# Reshaping a nanobody against a DUF4426 protein

The target was a DUF4426 domain-containing protein from Gammaproteobacteria.

Target sequence: MRVALSILLSLCLLGTAQAEQKQRFGNYDVHYSIVNTTFLKPDVAKAYGITRGDDRFILNISVRELQADGSDVARKSEVSGTVFNLIHRKSLDFQEIDERDAIYYIAQFTADNKEMLDFTLSIKPDSSARSYKLQFNKKLYTGK

Starting nanobody, numbered sequentially along the chain: EVQLVESGGGLVQAGGSLRLSCVASGITLSRFATAWYRQPPGNERDWVATIFFGKPTYADSVKGRFTVSRDNAKNTLYLQMNSLEPEDTATYYCWDPSKDIWGQGTLVTVSS

This is the structural model for those sequences.
Amino acid sequence: MRVALSILLSLCLLGTAQAEQKQRFGNYDVHYSIVNTTFLKPDVAKAYGITRGDDRFILNISVRELQADGSDVARKSEVSGTVFNLIHRKSLDFQEIDERDAIYYIAQFTADNKEMLDFTLSIKPDSSARSYKLQFNKKLYTGK
Amino acid sequence: EVQLVESGGGLVQAGGSLRLSCVASGITLSRFATAWYRQPPGNERDWVATIFFGKPTYADSVKGRFTVSRDNAKNTLYLQMNSLEPEDTATYYCWDPSKDIWGQGTLVTVSS
């Protein structure tokens, strides 16, 4: 009974506790996350053409196609989108990083401390005839 | 509830090995950026290892002895620690920088 109750409470909190890091579209899971560039060692950032800074961030997109056996596989995709700060809407420039078992689409952007940004992305997996629209917002924190 | 939970710590003799696990629940652990830190007794938290876009990097003090890896199907980050030294004694934490979430830590004690 304690185990069942703990499992139910955990499941109930999944939908309300934190912003979702993925969204499912048909047979695709689209993972998205944001990292401040200062977490990167300088040589790692340089290797990927990333400018480090307290107000500089990376948006990462990864598209996984669900397989019949319950596994997933990385899929190349067309990824585009914008970021909106209540005044200006700017296009995001995505680069593809192919790391064999994973494919990432990253875009660099800037934000002021505690700025709320709205992201609107279009994602078309190469194995899909459809484009999917991913929207989310994120409050950004500069420096620590 | 959203949390990261470290496990696998304990008492081990110098020269020994331990494997730490960090299991994420309530969230999907970041696929592109995760890290291990440690806090020696009475000291500040030190960086140990990072995976970024599948590339591991290590602090000089652990390079060649520690290996970080990730199992996405199990939503788990691992730290394999070999050739442990008394100076490796610390509470070990995993961190998801995309959510700025830390685990509660697992204690590793290396005796001489």

Every structure and binding outcome here came from computation, with nothing measured at the bench.

## CDR1 and the tip of CDR2

The first variant combined R31S, T34G and K55D. Binder Arg31 lay against target His31 and formed a salt bridge with Asp72, but sat near the positive Arg64. Binder Thr34 had no steady contact, and Lys55 grazed target Tyr48 and Glu99.

Predicted binding was stronger, and this became the working design. Ser31 hydrogen-bonded to target Asn60, Asp55 hydrogen-bonded to target Tyr48, and Gly34 brushed target Phe39. The new bonds and reduced repulsion may have helped, though no replacement was isolated.

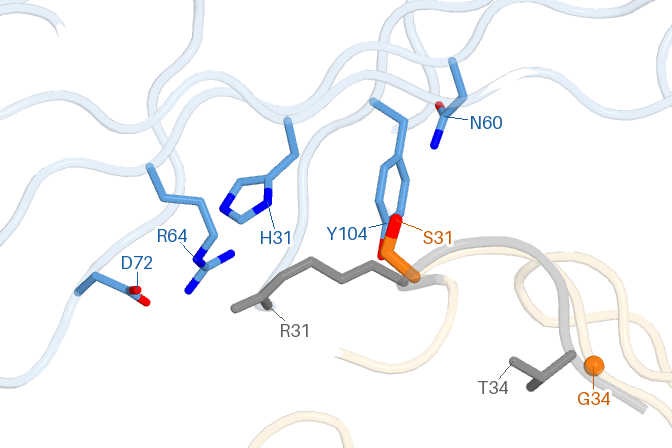
R31S and T34G, with old side chains gray, new ones orange, and target residues including His31, Asn60 and Arg64 blue. In every panel, a dashed line is a polar contact in that particular model; the discussion ignores those that don't recur across predictions.

Next came T28V, F53A, D55Y and S98R. Binder Phe53 rested on target Tyr48, Ile97, Glu99, Tyr104 and Ile106, beside Asp55's bond to Tyr48. Binder Thr28 and Ser98 made only glancing contacts. Predicted binding was far weaker, and the complex could not be modelled reliably. Stripping position 53 down to a methyl group may have left a hydrophobic patch uncovered.

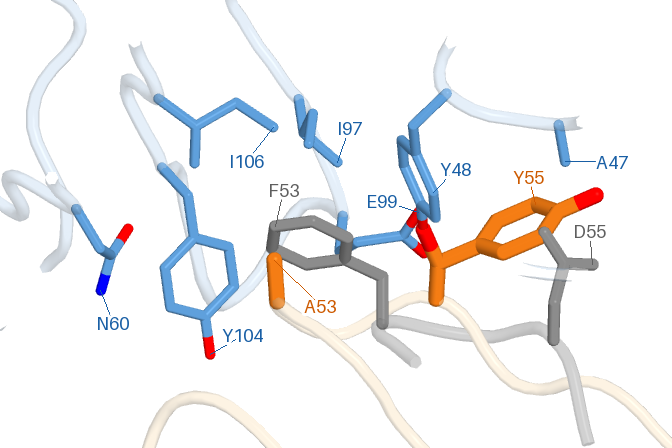
F53A and D55Y, with target Tyr48, Ile97, Tyr104 and Ile106.

F53L alone exchanged that same ring for a branched aliphatic side chain. It was predicted to strengthen binding and was kept. Leu53 retained target Tyr48, Ile97, Tyr104 and Ile106 while releasing Glu99, and binder Phe32 regained contact with target Ser33 and Tyr104. Leucine probably fitted the patch more comfortably while still burying its nonpolar surface.

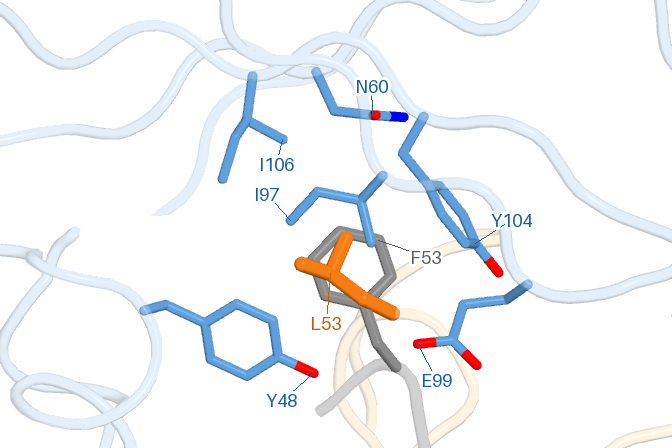
F53L among target Tyr48, Ile97, Glu99, Tyr104 and Ile106.

## CDR1 on the target's strands

F32I replaced the binder ring lying across target Ser33, Val35, Asn60 and Tyr104. Predicted binding was weaker, so phenylalanine stayed. Ile32 no longer reached target Ser33, and binder Pro97 lost target Val35. A shorter, beta-branched side chain apparently covered these strands less well than a flat ring.

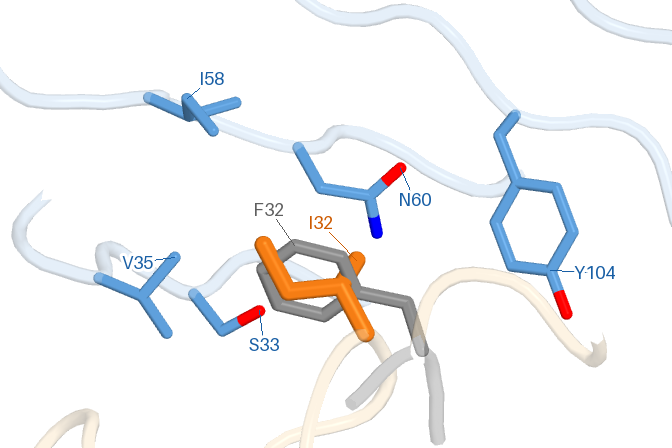
F32I beside target Ser33, Val35, Asn60 and Tyr104.

The following variant carried S31N, A33G, G54S and T57V. By now binder Ser31 only skimmed target Asn60 and Tyr104, and binder Gly54 just reached that tyrosine. Ala33 touched target Phe39, and Thr57 touched target Val44.

Together they were predicted to strengthen binding, and all were carried forward. Asn31 formed hydrogen bonds with target Ser33, Asn60, Ser62 and the backbone of His31. Ser54 bonded to target Glu99, while Gly33 and Val57 made little or no contact. Binder Thr28 also gained a backbone bond to target Gln21. Asparagine's amide both donates and accepts hydrogen bonds, so it plausibly suited this polar patch, although the gain belonged to the whole set.

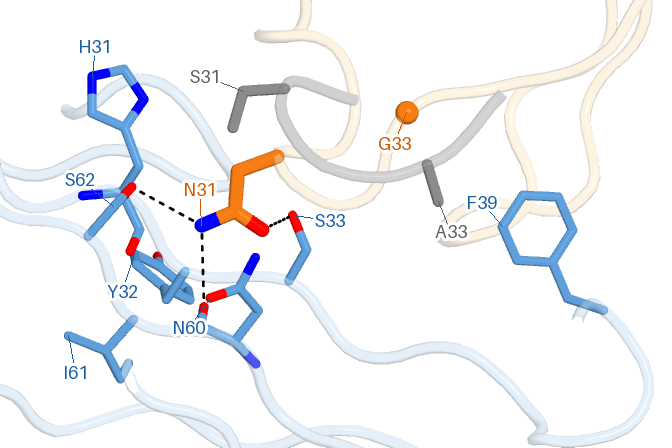
S31N and A33G, with target His31, Ser33, Phe39, Asn60 and Ser62.

## The hydrophobic center

L29W, S30R, F52I and D55S were tried together. Binder Leu29 and Ser30 were peripheral, Phe52 nestled among target Phe39, Leu40, Val44, Tyr48 and Ile58, and binder Asp55 bonded to that tyrosine. Predicted binding fell sharply, leaving no trustworthy placement of the nanobody. Losing the ring at 52 was a plausible cause, but the bulkier CDR1 residues could also have interfered.

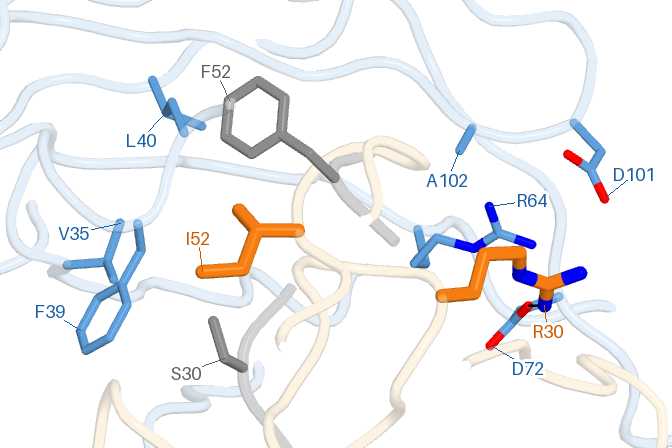
F52I and S30R, with target Val35, Phe39, Leu40 and Arg64.

F32I then returned in the newer working design, where binder Phe32 spanned target Ser33, Ile34, Val35, Ile58, Leu59, Asn60 and Ile106. Again it was predicted to weaken binding. Isoleucine held only Val35, Ile58 and Asn60 of that surface, and binder Ser98 lost its backbone bond to target Lys138. The same result in two backgrounds suggested that the ring's breadth mattered.

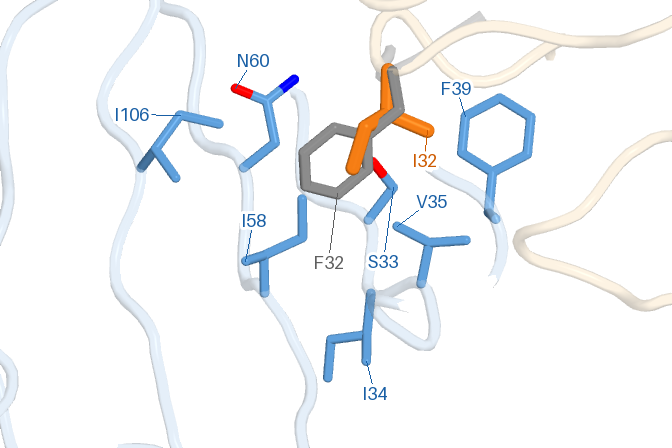
F32I against target Ser33, Ile34, Val35, Ile58, Asn60 and Ile106.

F52V with L53Y shrank one binder side chain and enlarged its neighbor. Phe52 had occupied the cluster around target Leu40 and Val44, and Leu53 the patch around target Ile97 and Tyr104. The pair was predicted to weaken binding greatly. No dependable structure emerged, so an underfilled cluster next to an overfilled patch remained a guess.

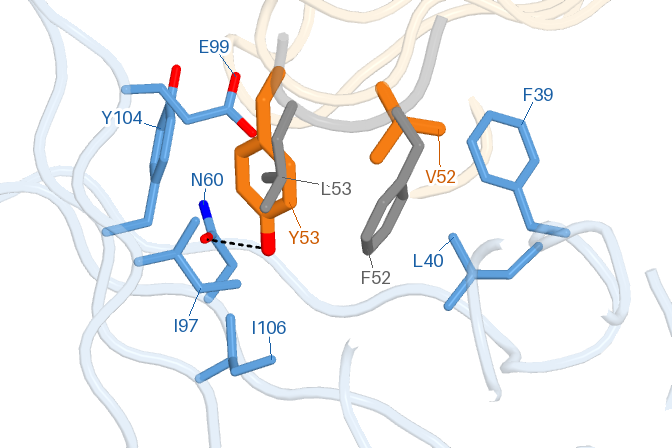
L53Y and F52V, with target Phe39, Leu40, Ile97 and Tyr104.

## CDR3 beside target Ile34

S98E altered a binder serine that hydrogen-bonded to the backbone of target Ile34 and, through its own backbone, to target Lys138. Predicted binding came out weaker. Glu98 kept the Ile34 bond and added bonds to target Gln21 and Ser33, but binder Thr28 and Asn31 lost their backbone bonds to target Gln21 and Asn60, respectively. The longer side chain seemed to gain its contacts at CDR1's expense.

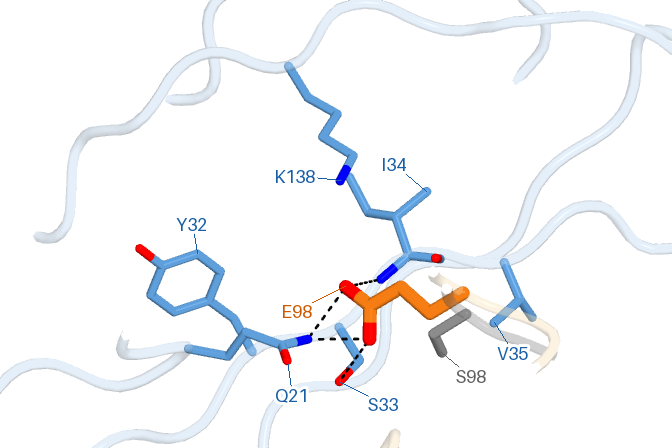
S98E near target Gln21, Ser33, Ile34 and Lys138.

## Around target Tyr48 and Asn60

Another variant joined L29Q, L53F and D55G. Binder Leu29 grazed target Gln21, Leu53 covered the target's Ile97 patch, and Asp55 bonded to target Tyr48. Predicted binding was much weaker, and the nanobody's position was uncertain. Position 53 had already favored leucine, but earlier designs tolerated phenylalanine, so the other replacements probably contributed.

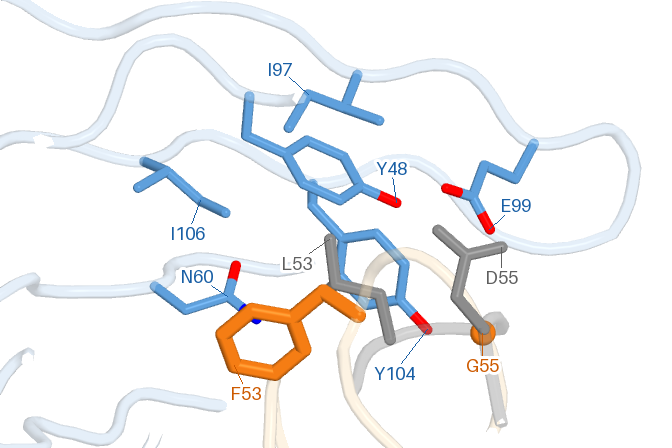
L53F and D55G laid onto the earlier design's pose, with target Tyr48, Ile97 and Tyr104.

N31R, F32I and L53F changed the binder's amide bonded to target Ser33, Asn60 and Ser62, its ring over target Val35, and its leucine against target Tyr48. A large drop in predicted binding followed. Arg31 bonded only to target His31 and approached the like-charged Arg64. Binder Ile32 covered less surface, and Phe53 traded target Tyr48 for Asn60. Several penalties likely added up.

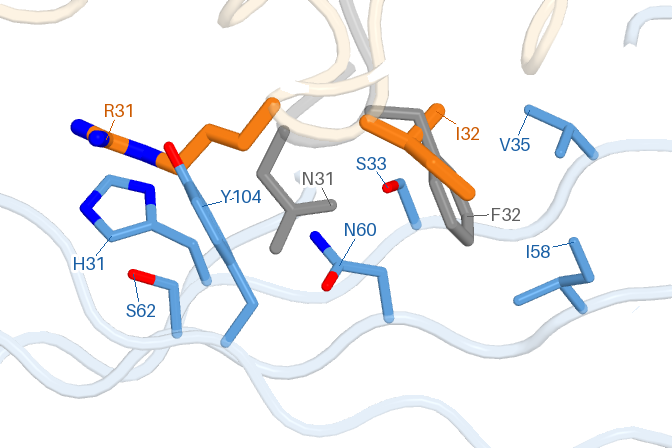
N31R and F32I, with target His31, Ser33, Val35, Asn60 and Ser62.

N31Q and F32L lengthened that same bonded amide and made the neighboring strand-covering side chain aliphatic. This was predicted to weaken binding. Gln31 merely leaned on target His31, without the hydrogen bonds, and Leu32 missed target Ser33, Ile34 and Leu59. Keeping the chemical class was apparently not enough when reach and shape changed.

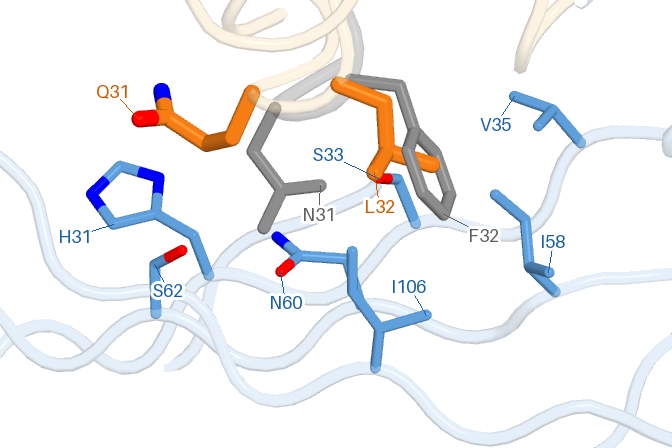
F32L and N31Q beside target His31, Ser33, Ile58 and Asn60.

## The rim and the CDR2 loop

D55L and K99S each removed a binder charge. Asp55 bonded to target Tyr48 but sat near the negative Glu99. Lys99 formed a salt bridge with target Glu20 and touched Gln21, but sat near the target's positive Lys138.

Predicted binding was stronger, and both entered the working design. Leu55 settled against target Val44, while Ser99 only brushed target Gln21. Relief from repulsion, plus a nonpolar contact, may have outweighed the lost polar bonds, which often add little when exposed to water. The two effects were not separated.

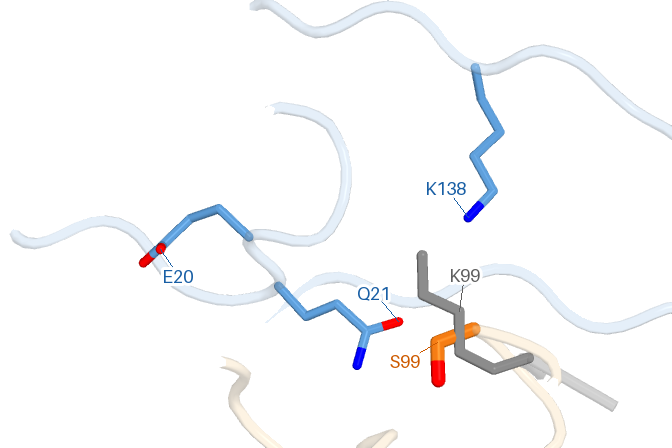
K99S with target Glu20, Gln21 and Lys138.

F52L, S54N and L55I all fell within CDR2. Binder Phe52 filled the cluster around target Leu40, Ser54 bonded to target Glu99, and Leu55 touched target Val44. The set was predicted to weaken binding substantially. The nanobody docked differently, with Leu52 at target Ile97 and Tyr104, Asn54 at target Val35, and Ile55 around target His31 and Asn60. These fresh contacts evidently did not make up for the original arrangement.

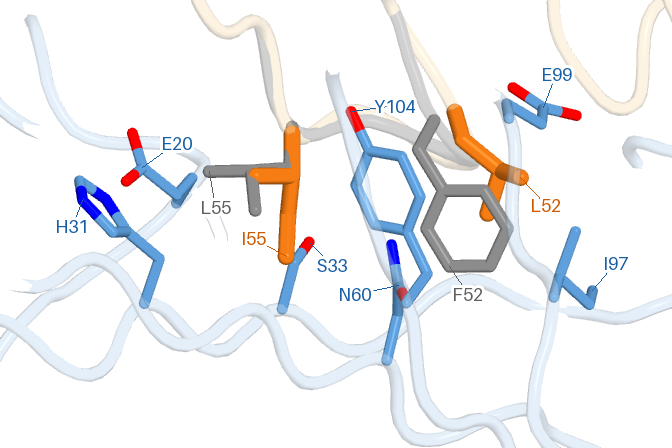
F52L and L55I, with the old binder laid onto the new pose near target His31, Asn60, Ile97 and Tyr104.

In L29V with V57I, the outgoing binder residues made faint contacts, Leu29 with target Gln21 and Val57 with target Lys41 and Val44. Predicted binding was far weaker. Val29 still skimmed target Gln21, and Ile57 sat more firmly on target Val44, so the contacts did not explain the loss.

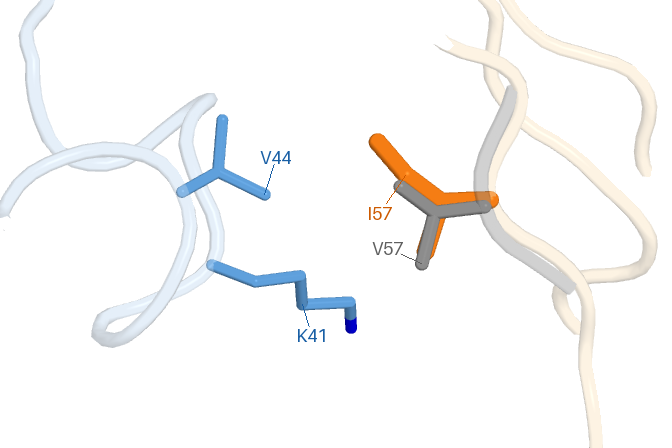
V57I next to target Lys41 and Val44.

## CDR1 and CDR2 across the strands

F32Y and T50M added a hydroxyl to the binder ring spanning the target's strands and replaced a threonine that touched target Phe39. They were predicted to weaken binding markedly. Tyr32 kept only target Ser33, Val35 and Asn60, although Met50 extended to target Leu40 and Val44. The hydroxyl may have suited the nonpolar surface around target Ile58 poorly, or methionine may have crowded the ring.

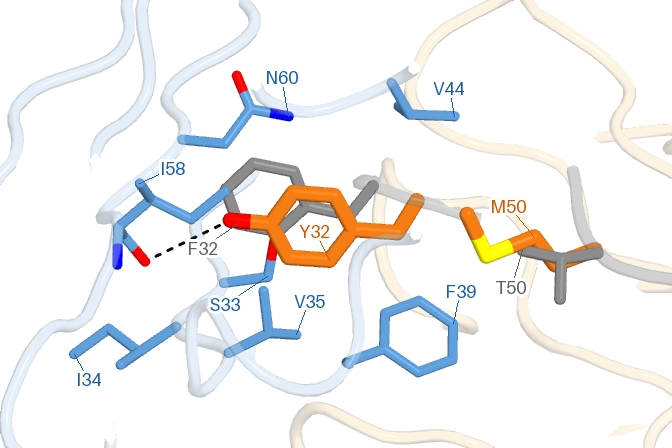
F32Y and T50M, with target Ser33, Val35, Phe39, Val44 and Ile58.

I27A, F32N and V57F came as a group. Binder Ile27 rested on target Ala19, Phe32 covered the strands, and Val57 lightly met target Lys41 and Val44. Predicted binding dropped steeply. Ala27 made little contact, and Phe57 leaned on target Val44. Asn32 bonded to target Ser33 and Asn60, while binder Asn31 lost bonds to target Asn60 and Ser62. The new amide possibly competed with its neighbor while giving up hydrophobic coverage.

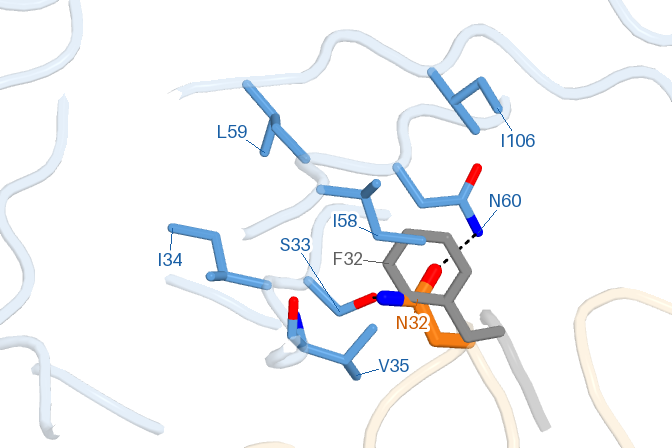
F32N among target Ser33, Val35, Ile58, Leu59 and Asn60.

N31Q, L53Y and S54R enlarged the binder residues engaging target Asn60, Ile97 and Glu99, respectively. The result was much weaker predicted binding. Gln31 bonded to target Ser62 and Tyr104 but no longer to Ser33 or Asn60. Tyr53 now bonded to target Asn60, and Arg54 kept a backbone bond to target Glu99 without forming a salt bridge. Binder Phe32 lost target Ile34 and Ile58, suggesting that the added bulk disturbed the central fit.

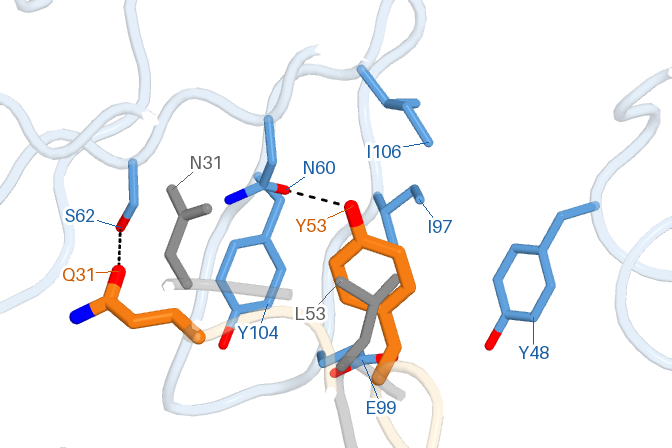
N31Q and L53Y, with target Tyr48, Asn60, Ser62 and Tyr104.

## What this target wanted

The best design carried S31N (originally Arg31), A33G, T34G, F53L, G54S, D55L (originally Lys55), T57V and K99S. Its predicted binding was far stronger than the starting nanobody's, and its interface was modelled with confidence.

Final sequence: EVQLVESGGGLVQAGGSLRLSCVASGITLSNFGGAWYRQPPGNERDWVATIFLSLPVYADSVKGRFTVSRDNAKNTLYLQMNSLEPEDTATYYCWDPSSDIWGQGTLVTVSS

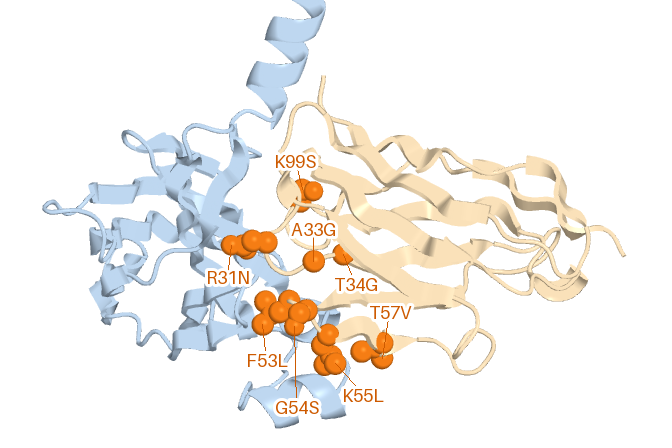
The final complex, with the target pale blue, the binder pale orange, and side chains that differ from the start as orange spheres.

The predictions favored a hydrophobic center built from binder Phe32 across the target's strands, Phe52 among target Phe39, Leu40 and Val44, and Leu53 against target Ile97 and Tyr104. Single replacements supported the choices at 32 and 53, whereas the case for Phe52 rested on combined variants.

Around that center, they favored short polar side chains: Asn31 for target Ser33, Asn60 and Ser62, Ser54 for target Glu99, and Ser98 for the backbone of target Ile34. Uncharged residues at binder positions 55 and 99 did well together, and the unchanged Trp95 and Pro97 covered target Phe39.

The predictions argued against replacing either central phenylalanine, returning an aromatic ring to 53, lengthening 31 or 98, or placing like charges near target Arg64, Glu99 and Lys138. Extra contacts at one position tended to be a poor trade when binder Asn31 or Phe32 lost theirs.